# A nanobody on the face of a four-helix bundle

The surface this nanobody covers is helical, with aromatic and small nonpolar side chains lying among charged ones. It belongs to a four-helix bundle protein from Candidatus Tenderia electrophaga, and the sequence shown may be just one domain of that protein. All structures and binding effects described here come from computation, not experiment.

Target: MNEYRFEEEETWKLARELAWDVYSITNRGAFAGDHRVRNSVRRASFAIMANIAEGVERGGTLEFVRYLSDAKDEVEELHHQLQQAEQKGFITEVARTRLDQTLESLGCMISGLMTSINQEFLNSGSVSVDYQVV

Starting nanobody: QVQLQESGGGLVQPGGSLRLSCAASGSTSGIFFMGWYRQDPGKGRELVALIFVDGFTFYAGSVKGRFTISRDNAKNTVYLEMSSLKPEDTAVYYCNALSMENRGGMKDFWGQGTQVTVSS

In silico complex, binder last:
Amino acid sequence: MNEYRFEEEETWKLARELAWDVYSITNRGAFAGDHRVRNSVRRASFAIMANIAEGVERGGTLEFVRYLSDAKDEVEELHHQLQQAEQKGFITEVARTRLDQTLESLGCMISGLMTSINQEFLNSGSVSVDYQVV
Amino acid sequence: QVQLQESGGGLVQPGGSLRLSCAASGSTSGIFFMGWYRQDPGKGRELVALIFVDGFTFYAGSVKGRFTISRDNAKNTVYLEMSSLKPEDTAVYYCNALSMENRGGMKDFWGQGTQVTVSS
């Protein structure tokens, strides 16, 4: 990333913190005995990071929005997997709730980035808005 | 503090192969992931591949199936095996490590970069 944007940096930073938190909790307890569940949860958290990183390097292109949409899909997938992990007894309700709060914040930040990209597009003055009511 | 030293870049013909290496030294016990980014002049850095401390890997779509990332934990060294190289793979390749510091700090470390040129 060659150019700083505060929202992009904060979103990436939160995604990395989430991945670390998932890694840390999956190093303990019942996860130690079940690598398939552990790896599934970790993969989802890493996929969020990867999609944000791919998107950010695209700048304000349509590919950026697509990668952010993919990252948001992975947020939903990780939410689902954490609920299943709680149901199977791998994490407590308290731990799941804390991770879900971070996930909700991250989802909102991703949506905010997508909105900001669209707003910059509209505000550039060089952009034709196809379906806005004039 | 982590220091990263890349090697293995160079000039190669289309369809050829190269292996990049990135040796990590210093305070390496906190490294959460390492990986490779690449940059063409006039473009931003593009994620190429990541390898996490537990061995999980991720690849950008443009290199999937052609590049392989691996790690030698005893040497704290990450490798990028690049095959079926195309002119569009021409870039400076940067090694990156994310290290977890005490009290929840996360810090990126970057190598100086190594040039890969795919040209006939």

Residues are numbered sequentially along each chain, without an antibody numbering scheme. The nanobody's binding loops, CDR1, CDR2 and CDR3, meet a patch that includes the target's Trp20, Tyr23, Phe46 and Met49, along with Arg16, Arg42, Arg43 and Glu54. Each variant makes one swap in the reference, the best design so far, and is compared with it.

## 1. Phe56→Arg

Phe56→Arg in CDR2 is predicted to impair binding severely. In the reference, the ring lies against the target's Arg43 and Phe46, but the variant cannot be placed on the target with confidence. Trading a flat nonpolar surface for a flexible positive charge beside a target arginine may be costly in this version of the loop. The starting design remains the reference.

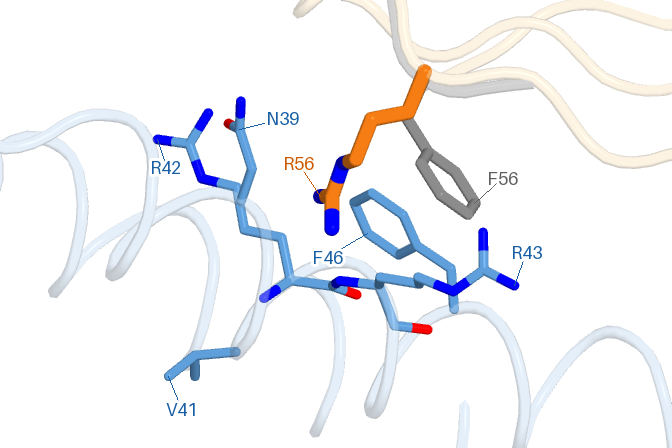
Phe56→Arg laid onto the earlier design's pose near the target's Asn39, Val41, Arg42, Arg43 and Phe46, with the old side chain gray, the new one orange and target residues blue. The close-ups each come from a single predicted structure, whose polar contacts are dashed; the text goes by what most predictions agree on, which may be fewer bonds.

## 2. Asp54→Asn

The Asp54→Asn variant is a much poorer predicted binder and is dropped. This CDR2 aspartate touches the target's Tyr23 and forms a salt bridge with its Arg42. Asparagine has nearly the same shape but no charge, and no reliable pose emerges with it. Such a large effect from so small a change suggests that the charge pairing matters.

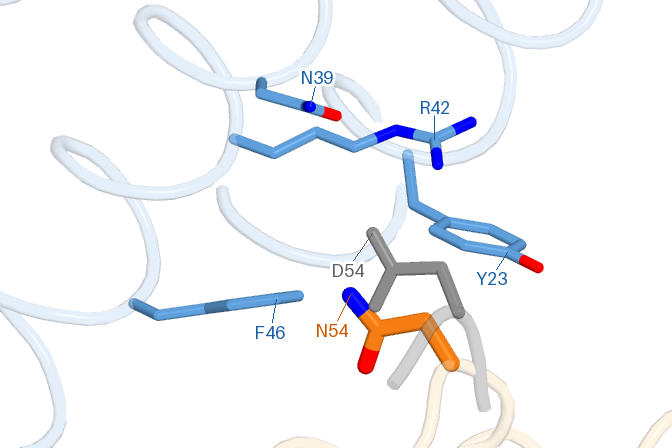
Asp54→Asn with the target's Tyr23, Asn39, Arg42 and Phe46.

## 3. Phe33→Leu

With Phe33→Leu in CDR1, the nanobody is predicted to bind worse, so phenylalanine stays. Both side chains only graze the target's Met49, and the contacts do not explain the loss. The larger ring might support neighboring binder residues.

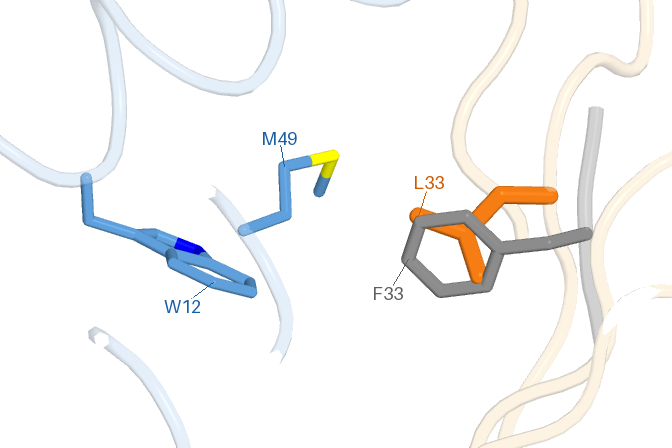
Phe33→Leu with the target's Trp12 and Met49.

## 4. Phe32→Tyr

Phe32→Tyr is expected to hurt binding badly and is set aside. The CDR1 phenylalanine nestles against the target's Ala19, Trp20 and Tyr23, whereas the variant's position on the target is uncertain. Tyrosine adds only a hydroxyl, but a snug, largely nonpolar site may offer that group neither room nor a hydrogen-bonding partner.

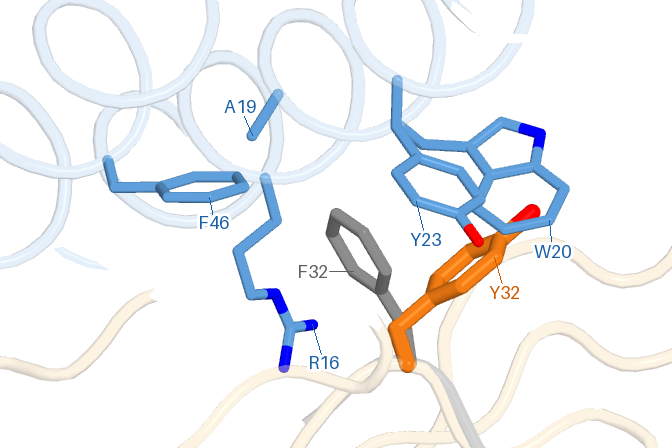
Phe32→Tyr overlaid on the earlier design's pose, with the target's Arg16, Ala19, Trp20, Tyr23 and Phe46.

## 5. Met100→Ile

Met100→Ile in CDR3 leaves predicted binding essentially unchanged. Isoleucine rests on the target's Trp20 as methionine does, suggesting that a branched hydrophobic side chain serves as well as an unbranched one. Elsewhere, the binder's framework residue Glu46 comes near the like-charged Glu54 of the target, with no evident net cost. The reference keeps methionine.

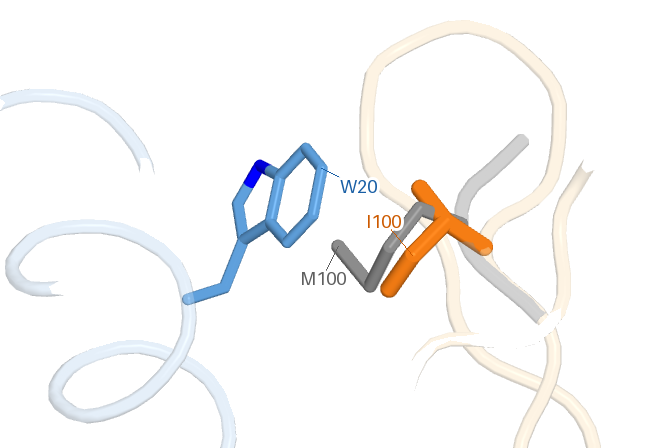
Met100→Ile beside the target's Trp20.

## 6. Phe58→Gly

Phe58→Gly is predicted to diminish binding sharply. The CDR2 ring covers the target's Ala50 and leans on its Glu54. Glycine removes the side chain altogether and loosens the backbone, and either effect could explain why no dependable complex is modelled. Phe58 is retained.

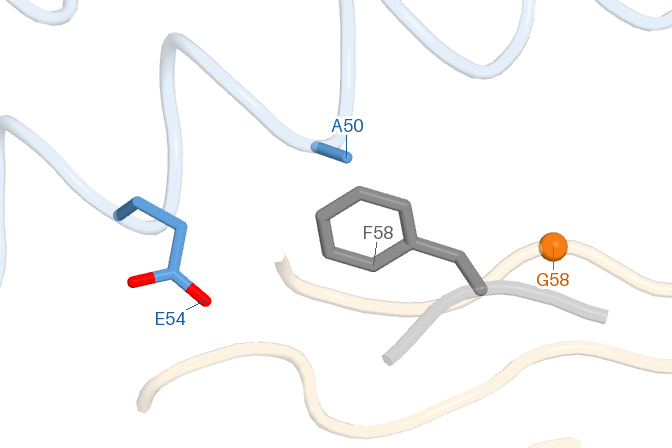
Phe58→Gly with the target's Ala50 and Glu54.

## 7. Val53→Ser

Val53→Ser makes a poorer predicted binder and is not kept. In CDR2, valine presses against the target's Tyr23. Serine forms a hydrogen bond to that residue instead, and the nanobody shifts its pose. A new hydrogen bond need not be a gain: a polar group gives up bonds to water to make it, and here it may not repay the lost nonpolar contact.

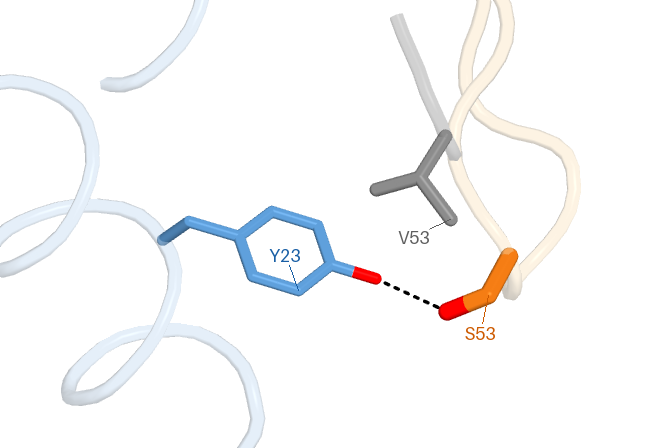
Val53→Ser next to the target's Tyr23.

## 8. Asp108→Gln

The Asp108→Gln variant is predicted to bind far worse, and the reference stands. Asp108 in CDR3 forms a salt bridge with the target's Arg16. Glutamine is neutral and longer, and the variant finds no convincing pose. Loss of the charge is a likely cause, though the added length could contribute.

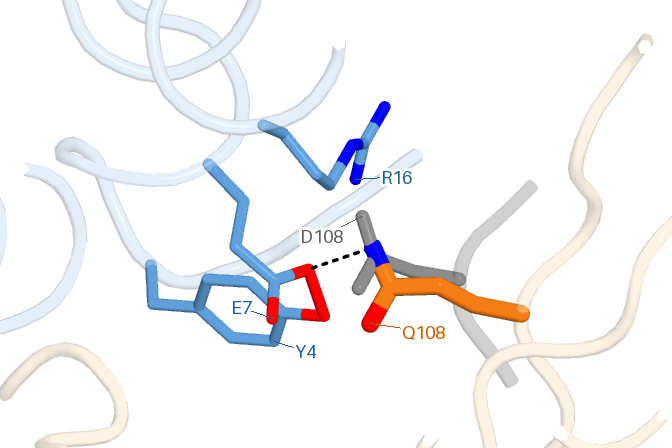
Asp108→Gln with the target's Tyr4, Glu7 and Arg16.

## 9. Met106→His

Met106→His is expected to hurt binding, so it is left behind. The CDR3 methionine lies along the target's Arg16 and Glu17, whose side chains have nonpolar stretches beneath their charged tips. A stiffer, more polar histidine may follow that surface less well. The variant's pose is too uncertain to confirm this.

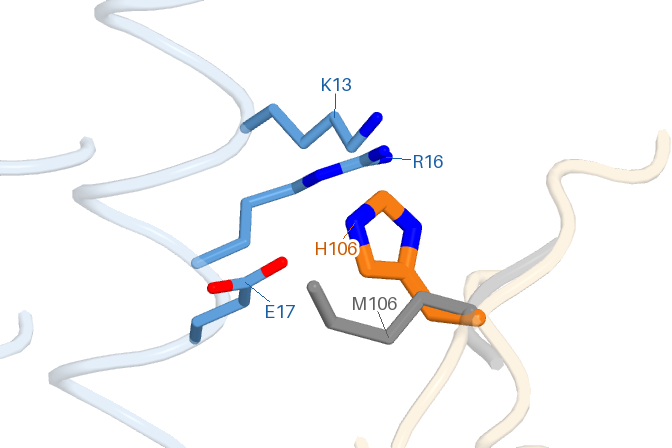
Met106→His placed on the earlier design's pose, with the target's Lys13, Arg16 and Glu17.

## 10. Asp108→Ser

Asp108→Ser is predicted to impair binding, though less drastically than glutamine at this position. Serine cannot reproduce the salt bridge to the target's Arg16, and the complex is again poorly defined. Since a shorter and a longer neutral side chain both fall short, the negative charge looks like the important feature. Aspartate stays.

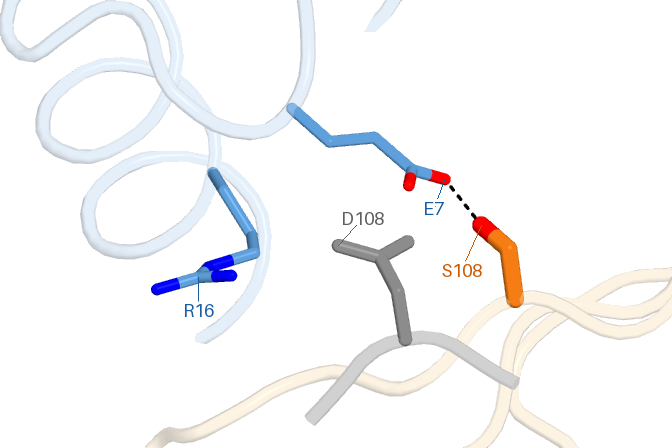
Asp108→Ser with the target's Glu7 and Arg16.

## 11. Met100→Phe

With Met100→Phe, the nanobody is predicted to bind about as well as the reference, which is retained. The new ring takes over the contact with the target's Trp20, but pairing two aromatics brings no clear advantage. Together with the isoleucine variant, this suggests a position that accepts hydrophobic side chains of quite different shapes.

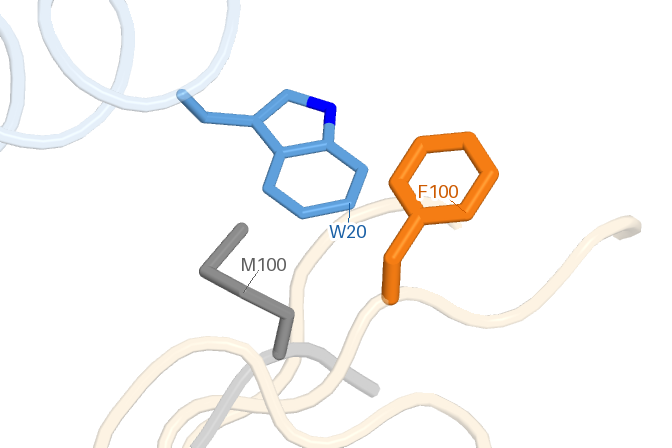
Met100→Phe beside the target's Trp20.

## 12. Phe32→Leu

Phe32→Leu yields a far poorer predicted binder and is discarded. Leucine is still hydrophobic, but it lacks the broad ring that meets the target's Ala19, Trp20 and Tyr23, and no trustworthy pose is found. With tyrosine also disfavored, the site appears to select for phenylalanine's particular size and shape as well as its nonpolar character.

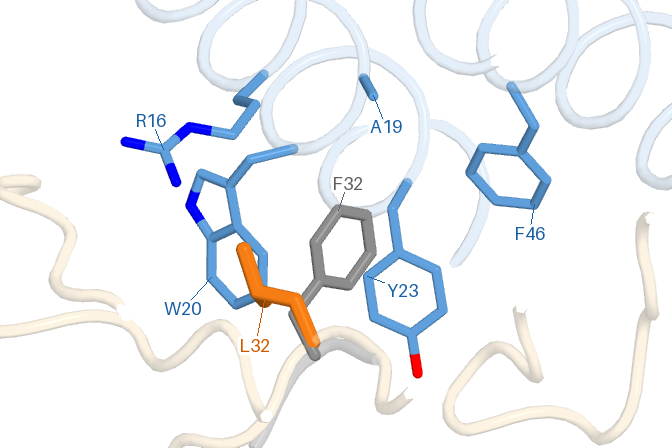
Phe32→Leu superimposed on the earlier design's pose, with the target's Arg16, Ala19, Trp20, Tyr23 and Phe46.

## 13. Val53→Pro

Val53→Pro is predicted to improve binding, and this variant becomes the reference. Proline sits against the target's Tyr23 just as valine does, so the contacts alone do not account for the gain. Its ring keeps the nonpolar surface that serine lacks, and it also restricts the backbone, perhaps holding CDR2 in a shape that suits the target.

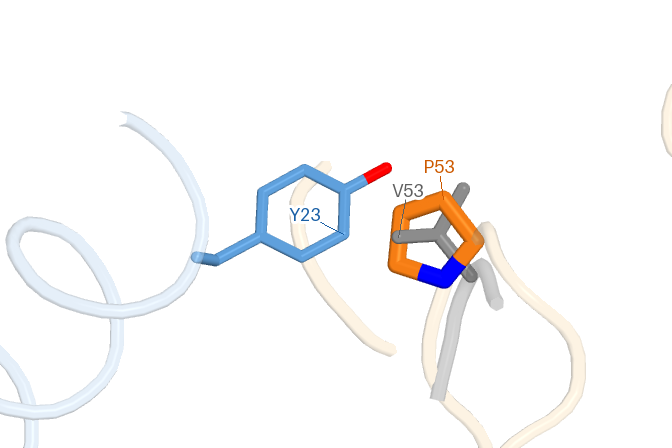
Val53→Pro next to the target's Tyr23.

## 14. Phe52→Asp

Added to the Pro53 reference, Phe52→Asp is predicted to boost binding and is carried forward. The CDR2 phenylalanine touches the target's Phe46 and Met49, while the smaller aspartate touches only Phe46 and forms no salt bridge.

Other contacts rearrange. The binder's Phe33 leaves the target's Arg16 and settles against Ala19 and Phe46, and the binder's Phe58 also reaches Phe46. A backbone hydrogen bond from the binder's Gly61 to the target's Glu54 is lost. One reading is that removing a bulky ring lets the neighboring rings seat better, so the benefit may owe more to aspartate's size than to its charge.

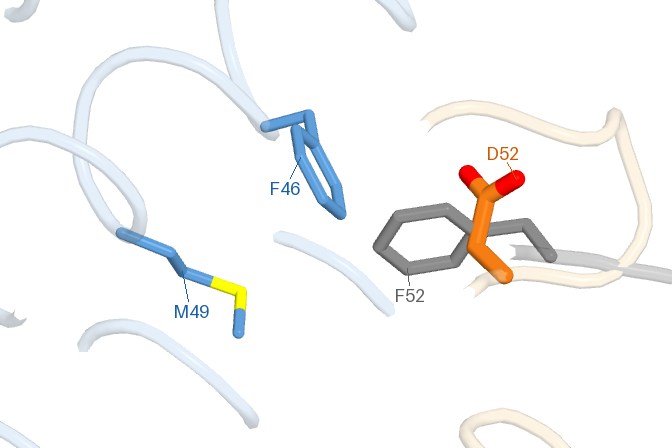
Phe52→Asp with the target's Phe46 and Met49.

## 15. Phe56→Arg

On the reference carrying Asp52 and Pro53, Phe56→Arg gives a better predicted binder and is kept. Phe56 here lies against the target's Arg42, Arg43 and Phe46. Arginine preserves those contacts and adds a hydrogen bond to the backbone of the target's Asn39.

The same swap is strongly unfavorable in variant 1, so its value depends on the surrounding loop. Asp52 may offset the added positive charge or make room, and Pro53 may help orient the side chain. No variant tests arginine with just one of them, so their roles cannot be separated.

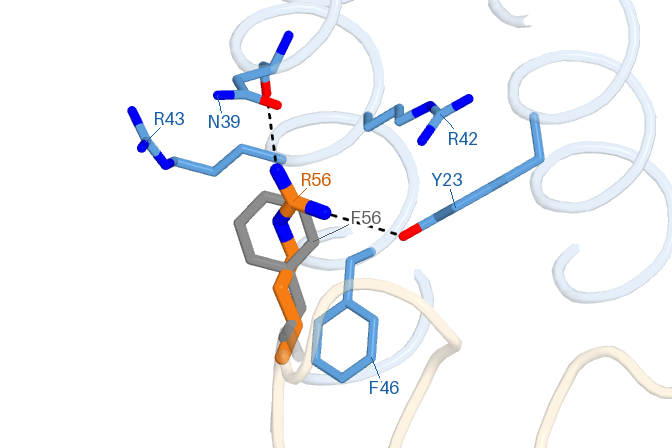
Phe56→Arg with the target's Tyr23, Asn39, Arg42, Arg43 and Phe46.

## The resulting design

The best design overall carries Phe52→Asp + Val53→Pro + Phe56→Arg, all in CDR2. It is predicted to bind far better than the starting nanobody, and its interface is modelled with confidence.

Final nanobody: QVQLQESGGGLVQPGGSLRLSCAASGSTSGIFFMGWYRQDPGKGRELVALIDPDGRTFYAGSVKGRFTISRDNAKNTVYLEMSSLKPEDTAVYYCNALSMENRGGMKDFWGQGTQVTVSS

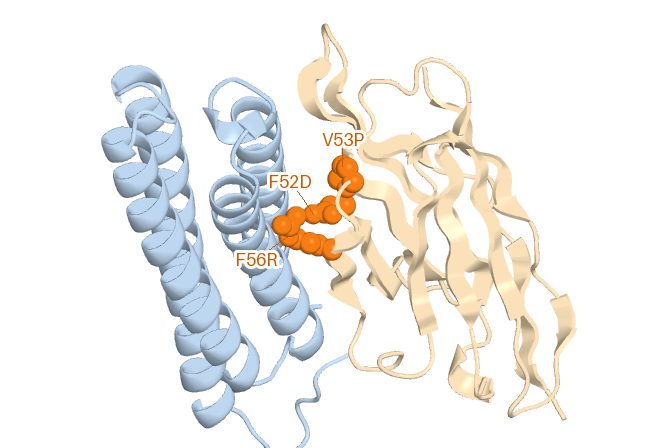
The whole final complex, with the target pale blue, the binder pale orange and the side chains that differ from the start as orange spheres.

## What this target wants from a binder

The predictions favor a nonpolar core flanked by matched charges. The core calls for phenylalanine at binder position 32, against the target's Ala19, Trp20 and Tyr23. Binder Phe33 is worth keeping by the target's Ala19, Phe46 and Met49, as is Phe58 over its Ala50, Ala53 and Glu54. On the flanks, binder Asp54 and Asp108 pair with the target's Arg42 and Arg16, respectively.

Within CDR2, the favored combination is a small aspartate at 52, proline at 53 against the target's Tyr23, and arginine at 56 reaching the target's Asn39 backbone. In CDR3, position 100 accepts methionine, isoleucine or phenylalanine on the target's Trp20, while 106 prefers methionine to histidine. The binder's Leu98 touches the target's Arg16, and its framework residues Leu47, Gly61 and Lys64 meet the target's Trp12, Glu57 and Glu54, respectively, though no variant tests these positions.

The predictions argue against neutralizing Asp54 or Asp108, altering the ring at 32, shrinking Phe33, stripping the side chain from 58, or trading the nonpolar contact at 53 for a serine hydrogen bond. They also warn against installing Arg56 on its own, since it is favored only in the loop that already holds Asp52 and Pro53.